Scientist: Let's set out both proteins first. The target is the SpoIIAA-like protein from Pontibacter akesuensis, possibly one domain of it: MIIYHNSIITLDYNPATDILSVALPDMQAHSISEVEHCLDIIAEHIVSYDVKKLLLDSSKAVVEVGDEAYRSLILQFSRQLMKTRLQKVARIATPVASQEHRANLVAEEVHQLNPAVAYENFTGRAAALDWLLL
The starting binder is an antibody Fv, each chain numbered sequentially from its first residue: VH: QVQLVESGGGLVKPGGSLRLSCAASGFTFSSVIMSWVRQAPGKGLEWVGRILVKELDYTTDYAAPVKGRFTFSRDDSKNTLYLQMSSLKTEDTALYYCTTEHETLPKSLLGFDYWGQGTLVTVSS VL: DIQMTQSPSSLSASVGDRVTITCRASQSVKRMLNWYQQKPGKAPKFLIYAASRLAGGVPSRFRGSGSGTDFTLTISSLQPEDFATYYCQQAFTLPLTFGQGTKVEIK

Structure prediction before any mutation:
Amino acid sequence: MIIYHNSIITLDYNPATDILSVALPDMQAHSISEVEHCLDIIAEHIVSYDVKKLLLDSSKAVVEVGDEAYRSLILQFSRQLMKTRLQKVARIATPVASQEHRANLVAEEVHQLNPAVAYENFTGRAAALDWLLL
Amino acid sequence: QVQLVESGGGLVKPGGSLRLSCAASGFTFSSVIMSWVRQAPGKGLEWVGRILVKELDYTTDYAAPVKGRFTFSRDDSKNTLYLQMSSLKTEDTALYYCTTEHETLPKSLLGFDYWGQGTLVTVSS
Amino acid sequence: DIQMTQSPSSLSASVGDRVTITCRASQSVKRMLNWYQQKPGKAPKFLIYAASRLAGGVPSRFRGSGSGTDFTLTISSLQPEDFATYYCQQAFTLPLTFGQGTKVEIK
């Protein structure tokens, strides 16, 4: 069911599976502060719904920011998620190889900070959902 | 300043029909999910349903007692929410509120932060 | 459907009293519990969301607490303007459901 919507993100939560699904924004169309606000909204809903499983759809996420700005956003979001009971994160990859390389470097850094959260990267939604249900 | 004004309430016989309107101002109506909540005289609040935005195909969710009898619609060019009621029953007698979640607070679409003053629907023989 | 039960159904209190209203869900709603204030002849006013977070402009004497099935609204020092009926509402799943209300009367 849709639990949040604005011009940037839509949050879809399934109480039966405890999966929160989010399509990540196209940062070319939006400011860094708008994206940061959306990440805060996601974290708040994970806390309030006590979400254990997160699906991040990055398939349309085009990020035209410097590597340090990107890293800073994702680390800040990761620190907010460390305060939650989240167990698994599945990410659907962007088709842009250079952005995937940067994302993988930051994801390794995030995992070192919180190795208890299982993280997997996928090319399709169906495989990501199947993995979250294991 | 967010404002919601309901209209179109009145007296109707069982089996009848009625159309309610909710005029909105002070926010970007087209980006906000809208709901109807009703209150029978001297009773508590009851959720009637919601209508999503254009980007979500104007999908509707209805409470079981009204499903198949009530239809929500919206005209984003007129900043107006509609409730078409048919096959009305005496238990539909209530003050009908339109409600919204304003983008500034709270961030959950399942809360009702702004309310109109309501329009009274009385269903009696 | 998730049933919401409030207690008490009504109470009378003096200005300055601490008032406690409870709300119980028939199954866990996690932290997705909202509170509303409704004065006679007026629309409901959004008071608290996500169990404990104050809506804009709500005085700090209002406090929400709880998670899962058991929730509490507390008014630490009752004021004359707090005469109203208070409703809880679960925001965890559809259909959205309200408690039956708690009427607070000020002597």

Scientist: Where on the target does it sit?

Colleague: On a patch built from the target's strand residues M1 to H5, T10 and Y13, its helix residues E44, H45, S48 and Y49, and loop residues P15, D50 and K52. In the starting pose, VH R50, L52, L56 and L110 meet the strand end, while VL K30, R31, M32 and F92 gather around S48 and Y49. Both the poses and the verdicts we discuss are computed, not measured in a lab.

Scientist: Could T104P and L109F in VH CDR-H3, with L96F in VL CDR-L3, give the binder a tighter hold on the target?

Colleague: Yes, a tighter hold is predicted, so all three edits enter the working design. VH L109 only grazes the target's I3 and Y4, whereas F109 packs against E44, H45 and S48. VL L96 has no steady contact, and F96 reaches M1. VH position 104 touches nothing before or after. The larger aromatic rings may offer more surface to bury, but the edits came together, so none earns the credit alone.

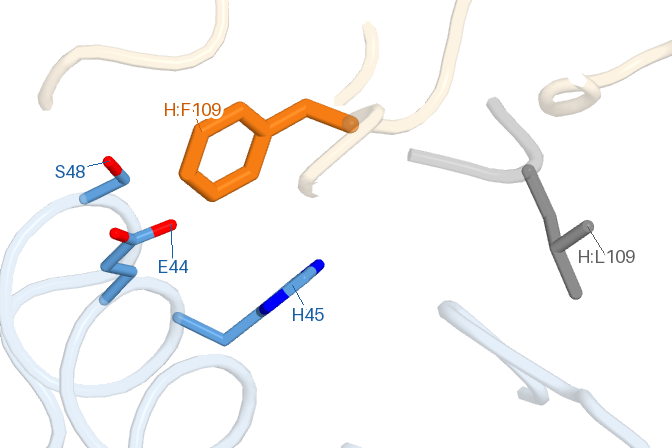
VH L109F beside the target's E44, H45 and S48, with the old side chain in gray, the new one in orange and the target's residues in blue. Each close-up shows one of several predicted models, with close polar atoms joined by dashes; the description keeps to bonds found in a majority of the models.

Scientist: Does F92W in VL CDR-L3 make this binder stickier to the target?

Colleague: No, it is predicted to be far less sticky, and the working design keeps F92. That phenylalanine packs on the target's Y13, P15 and Y49. W92 can't be placed with confidence, so its contacts are unknown. Tryptophan is aromatic too, which suggests its extra bulk is the trouble.

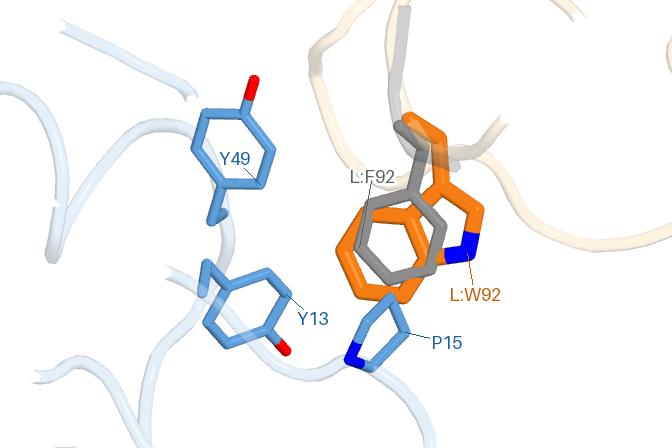
VL F92W with the target's Y13, P15 and Y49.

Scientist: Would you expect M32I in VL CDR-L1 to help this binder engage the target?

Colleague: Yes, the prediction is that it should help, and I32 joins the working design. Both side chains are hydrophobic, and both pack on the target's S48 and Y49. Nearby, the side chain of VL K30 gains an H-bond to the backbone of Y49, while the backbone of VL A91 loses its own H-bond to Y49. That looks like an exchange, so the contacts don't clearly explain the gain.

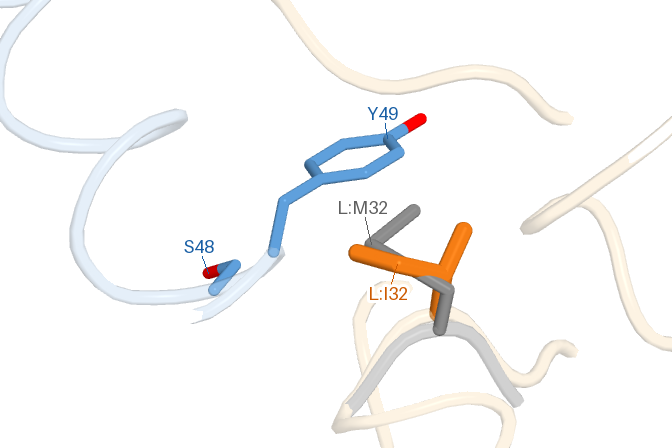
VL M32I with the target's S48 and Y49.

Scientist: Could a VH variant with L52I in CDR-H2, plus S108T and F109L in CDR-H3, give a tighter hold?

Colleague: No, the hold is predicted to stay similar, and the working design is unchanged. I52 loses the packing L52 has on the target's I2. T108 keeps S108's H-bonds to E44 and H45 and its packing on I41, and adds packing on Y4. L109 still covers E44, H45 and S48, as F109 does. VH H102 also gains an H-bond to the backbone of I3. These small losses and gains may offset one another.

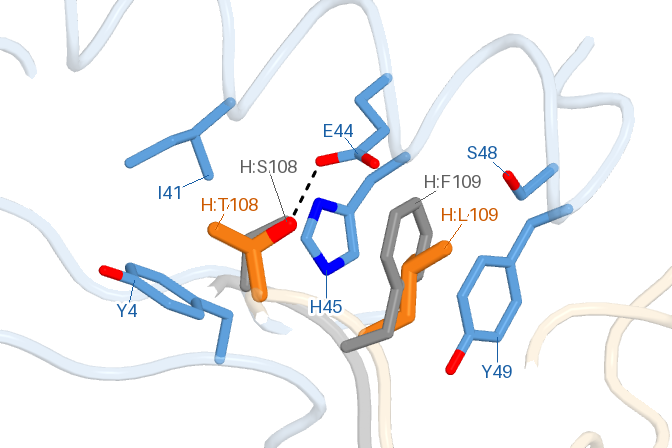
VH S108T and F109L with the target's Y4, I41, E44, H45, S48 and Y49.

Scientist: Does F109W in VH CDR-H3 make the binder stickier?

Colleague: No, far less sticky by prediction, so F109 stays. F109 packs on the target's E44, H45 and S48, but W109 keeps only a slight touch on E44. The site seems to have no room for the larger ring system, though leucine could reach all three residues in the previous variant.

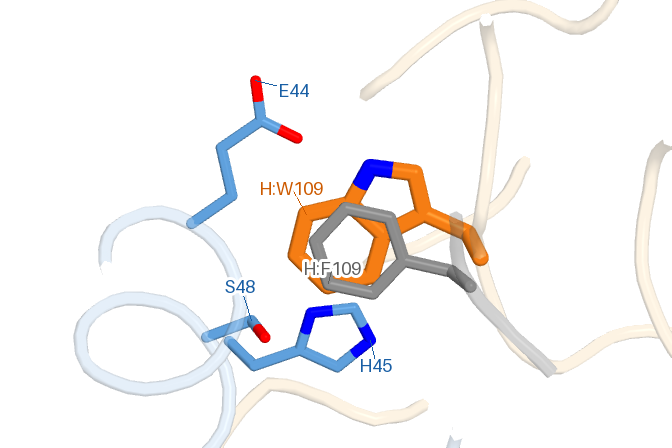
VH F109W with the target's E44, H45 and S48.

Scientist: Would you expect L110G, next door in VH, to help the binder engage?

Colleague: No, it is predicted to hinder engagement, and L110 remains. Leucine packs on the target's I3, one hydrophobic side chain against another. Glycine has no side chain to do that, and its contact disappears. VH K107 gains a salt bridge with E44, which apparently doesn't make up for the loss.

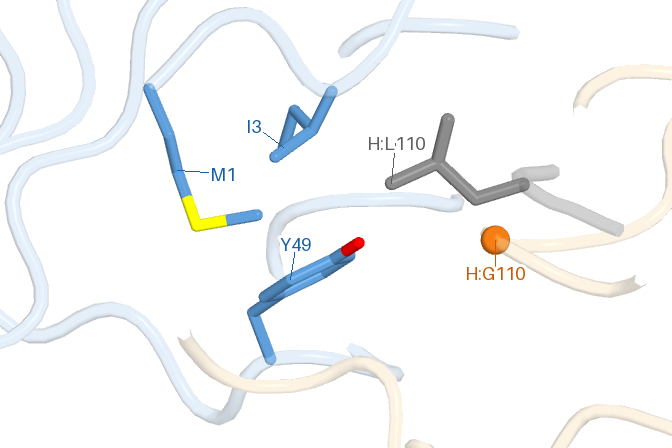
VH L110G with the target's M1, I3 and Y49.

Scientist: Could E103L, also in VH CDR-H3, give a tighter hold?

Colleague: No, a looser hold is predicted, and E103 is kept. E103 only brushes the target's Y4, and L103 has no steady contact at all. So slight a change doesn't really account for the result.

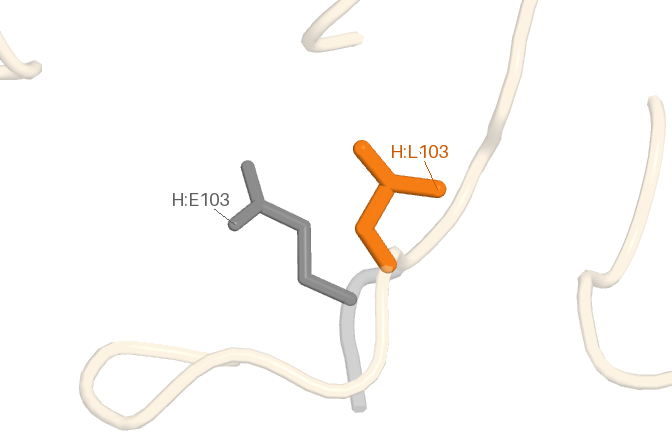
VH E103L, with no target residue close enough to be drawn.

Scientist: Does pairing VH S108T with VL K30R make the binder stickier?

Colleague: No, about equally sticky by prediction, so the working design stands. T108 keeps the H-bonds to the target's E44 and H45 but loses the packing on I41. R30 does what K30 does: its side chain H-bonds to the backbone of Y49 and it packs on Y49 and D50. Both residues are positively charged, which suits D50 but not nearby K52, and that likeness may be why little changes.

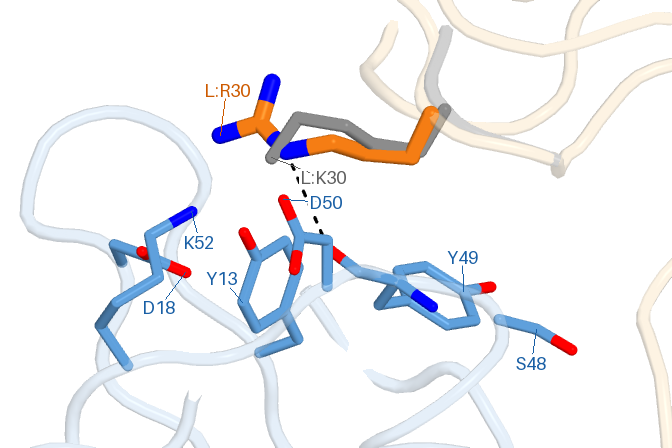
VL K30R with the target's Y13, D18, S48, Y49, D50 and K52.

Scientist: Would L110R in VH be expected to help the binder engage?

Colleague: No, it should hinder engagement badly, according to the prediction, and L110 stays. R110 still packs on the target's I3 and even gains an H-bond to Y49. Elsewhere, VL K30 loses its packing on D50 and VL T93 its packing on P15. Putting a charge beside hydrophobic I3 is probably costly, and the new H-bond doesn't rescue it.

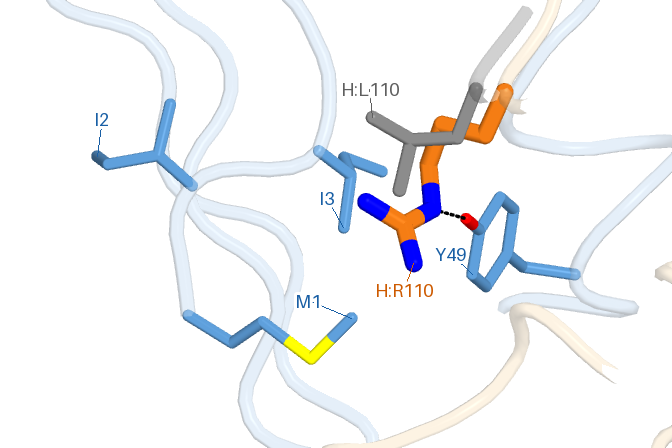
VH L110R with the target's M1, I2, I3 and Y49.

Scientist: Could VH L110N together with VL F92G give a tighter hold?

Colleague: No, a far looser hold is predicted, and neither edit is kept. N110 swaps packing on the target's I3 for an H-bond to Y49. G92 merely grazes M1, P15 and Y49, where F92 packs on Y13, P15 and Y49. VL K30 gains an H-bond to Y13 and a salt bridge with D18. Losing two hydrophobic side chains at once probably outweighs those polar gains, but this variant can't divide the blame.

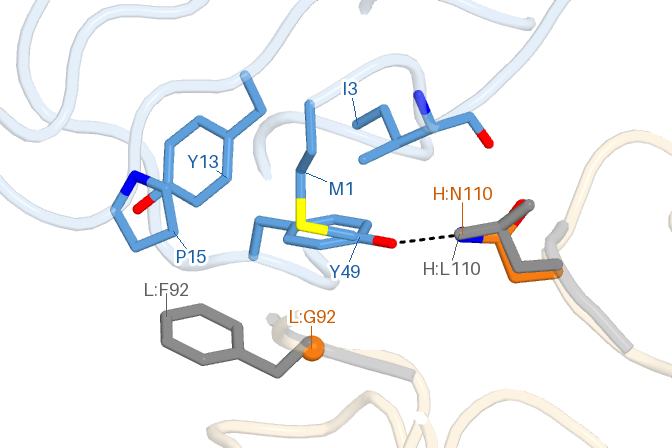
VL F92G and VH L110N with the target's M1, I3, Y13, P15 and Y49.

Scientist: Does L105Y in VH CDR-H3 make the binder stickier?

Colleague: No, the prediction is about equal stickiness, and L105 stays for now. L105 barely meets the target's H37, while the larger, aromatic Y105 packs on it. VL K30 loses its packing on D50 in the same pose, which may cancel the benefit.

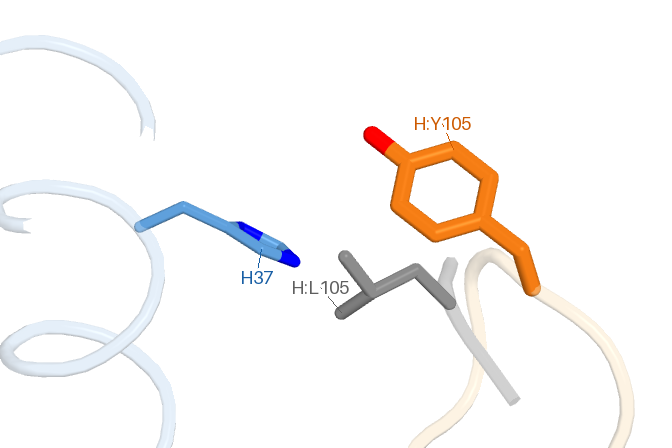
VH L105Y with the target's H37.

Scientist: Would you expect F92L and L94F, both in VL CDR-L3, to help the binder engage?

Colleague: No, engagement is predicted to be unaffected, so neither is carried forward. L92 keeps packing on the target's Y49 but gives up Y13 and P15. F94 packs on M1, as L94 does. VL K30 trades its packing on D50 for an H-bond to Y13 and a salt bridge with D18. Leucine is still hydrophobic, which may be why position 92 tolerates it here, though L94F could be masking a cost.

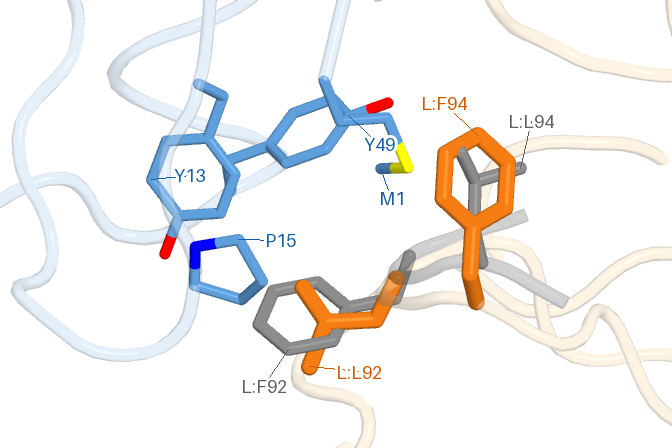
VL F92L and L94F with the target's M1, Y13, P15 and Y49.

Scientist: Could K30I and T93W, both in VL, give a tighter hold?

Colleague: No, a far looser hold is predicted, and both original residues stay. K30 H-bonds to the backbone of the target's Y49 and packs on Y49 and D50, while T93 packs on P15. Neither replacement has a pose we can trust. Isoleucine can't supply lysine's charge or H-bond, but the bulky W93 may be just as much to blame.

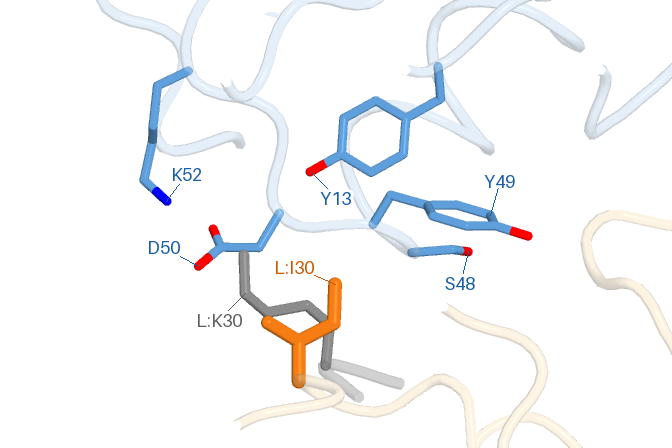
VL K30I with the target's Y13, S48, Y49, D50 and K52.

Scientist: Does the variant with VH V53G, VH S108T and VL T93Y make the binder stickier?

Colleague: No, less sticky by prediction, and the working design holds. The backbone of G53 gains an H-bond to the target's H5, which V53 barely touches. T108 packs on Y4, I41 and H45 but loses S108's H-bonds to E44 and H45. Y93 packs on P15, as T93 does. VH F109 also loses its packing on E44 and H45, which may matter most, though we can't say which edit causes that.

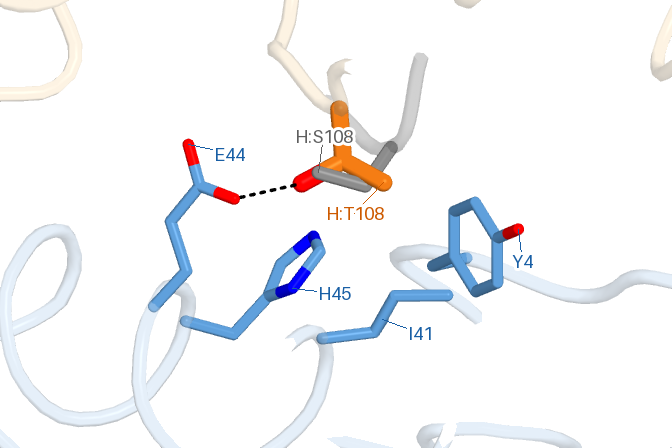
VH S108T with the target's Y4, I41, E44 and H45.

Scientist: Would F92T in VL be expected to help the binder engage?

Colleague: No, it should hinder engagement severely, the prediction says, and F92 stays. T92 only skims the target's Y13, P15 and Y49, the residues F92 packs on, plus M1. Threonine is smaller, more polar and lacks the ring, so it probably buries too little surface.

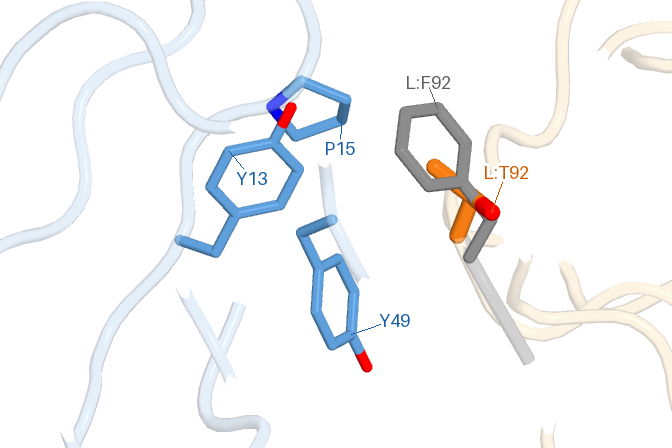
VL F92T with the target's Y13, P15 and Y49.

Scientist: Could L94P in VL CDR-L3 give a tighter hold?

Colleague: No, a far looser hold is predicted, so L94 remains. P94 still packs on the target's M1, just as L94 does. The one listed loss is VL T93's packing on P15, which seems too little to explain so large a drop.

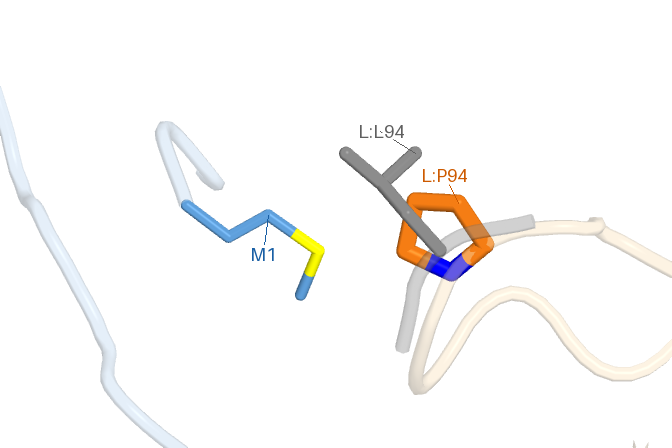
VL L94P with the target's M1.

Scientist: Does combining VH L105N with VL L94F make the binder stickier?

Colleague: Yes, stickier by prediction, and both edits enter the working design. N105 drops the faint touch on the target's H37. F94 packs on M1, as L94 does, but with a larger aromatic side chain. VH F109 adds packing on Y49, while VL K30 loses its H-bond to that residue's backbone. The extra hydrophobic contact may help, but the pair can't be separated.

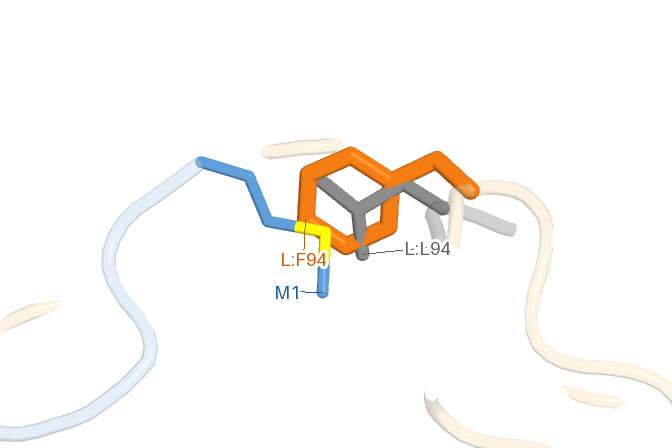
VL L94F with the target's M1.

Scientist: Which design comes out on top overall?

Colleague: This last one, predicted to be far better than the start. It carries T104P, L105N and L109F in VH, and M32I, L94F and L96F in VL: VH: QVQLVESGGGLVKPGGSLRLSCAASGFTFSSVIMSWVRQAPGKGLEWVGRILVKELDYTTDYAAPVKGRFTFSRDDSKNTLYLQMSSLKTEDTALYYCTTEHEPNPKSFLGFDYWGQGTLVTVSS VL: DIQMTQSPSSLSASVGDRVTITCRASQSVKRILNWYQQKPGKAPKFLIYAASRLAGGVPSRFRGSGSGTDFTLTISSLQPEDFATYYCQQAFTFPFTFGQGTKVEIK

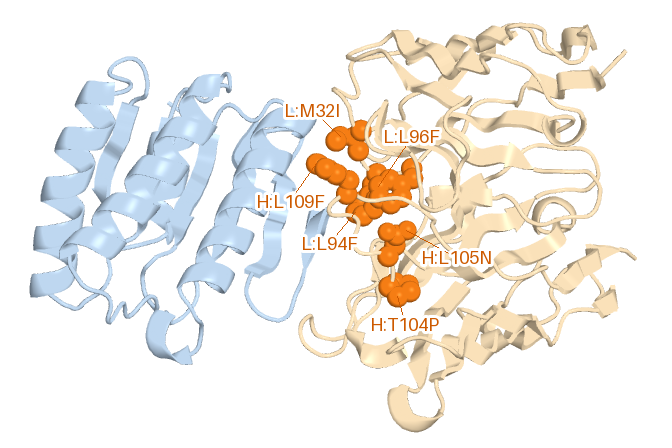
The whole final complex, with the target in pale blue, the binder in pale orange and the side chains that differ from the start as orange spheres.

Scientist: So what does this target want from a binder?

Colleague: The predictions favor hydrophobic side chains of the right size, with a few polar contacts around them. At VL 92, by the target's Y13, P15 and Y49, keep phenylalanine. Tryptophan and threonine each fail alone, and leucine holds level only alongside L94F. At VH 110, keep leucine against I3, and avoid glycine and arginine. At VH 109, phenylalanine suits E44, H45 and S48, leucine may serve, and tryptophan is too much.

Scientist: And the other positions?

Colleague: At VL 32, isoleucine is favored over methionine beside S48 and Y49. At VL 94, phenylalanine over M1 looks promising, though only in combinations, and proline is one to avoid. At VL 30, a positive charge near D50 seems sensible, with arginine apparently standing in for lysine. VH S108 offers H-bonds to E44 and H45, and threonine brings no predicted gain there. VH 105 looks tolerant, while VH E103 is better left alone for reasons the contacts don't show. Above all, a new H-bond or salt bridge is no substitute for lost hydrophobic packing.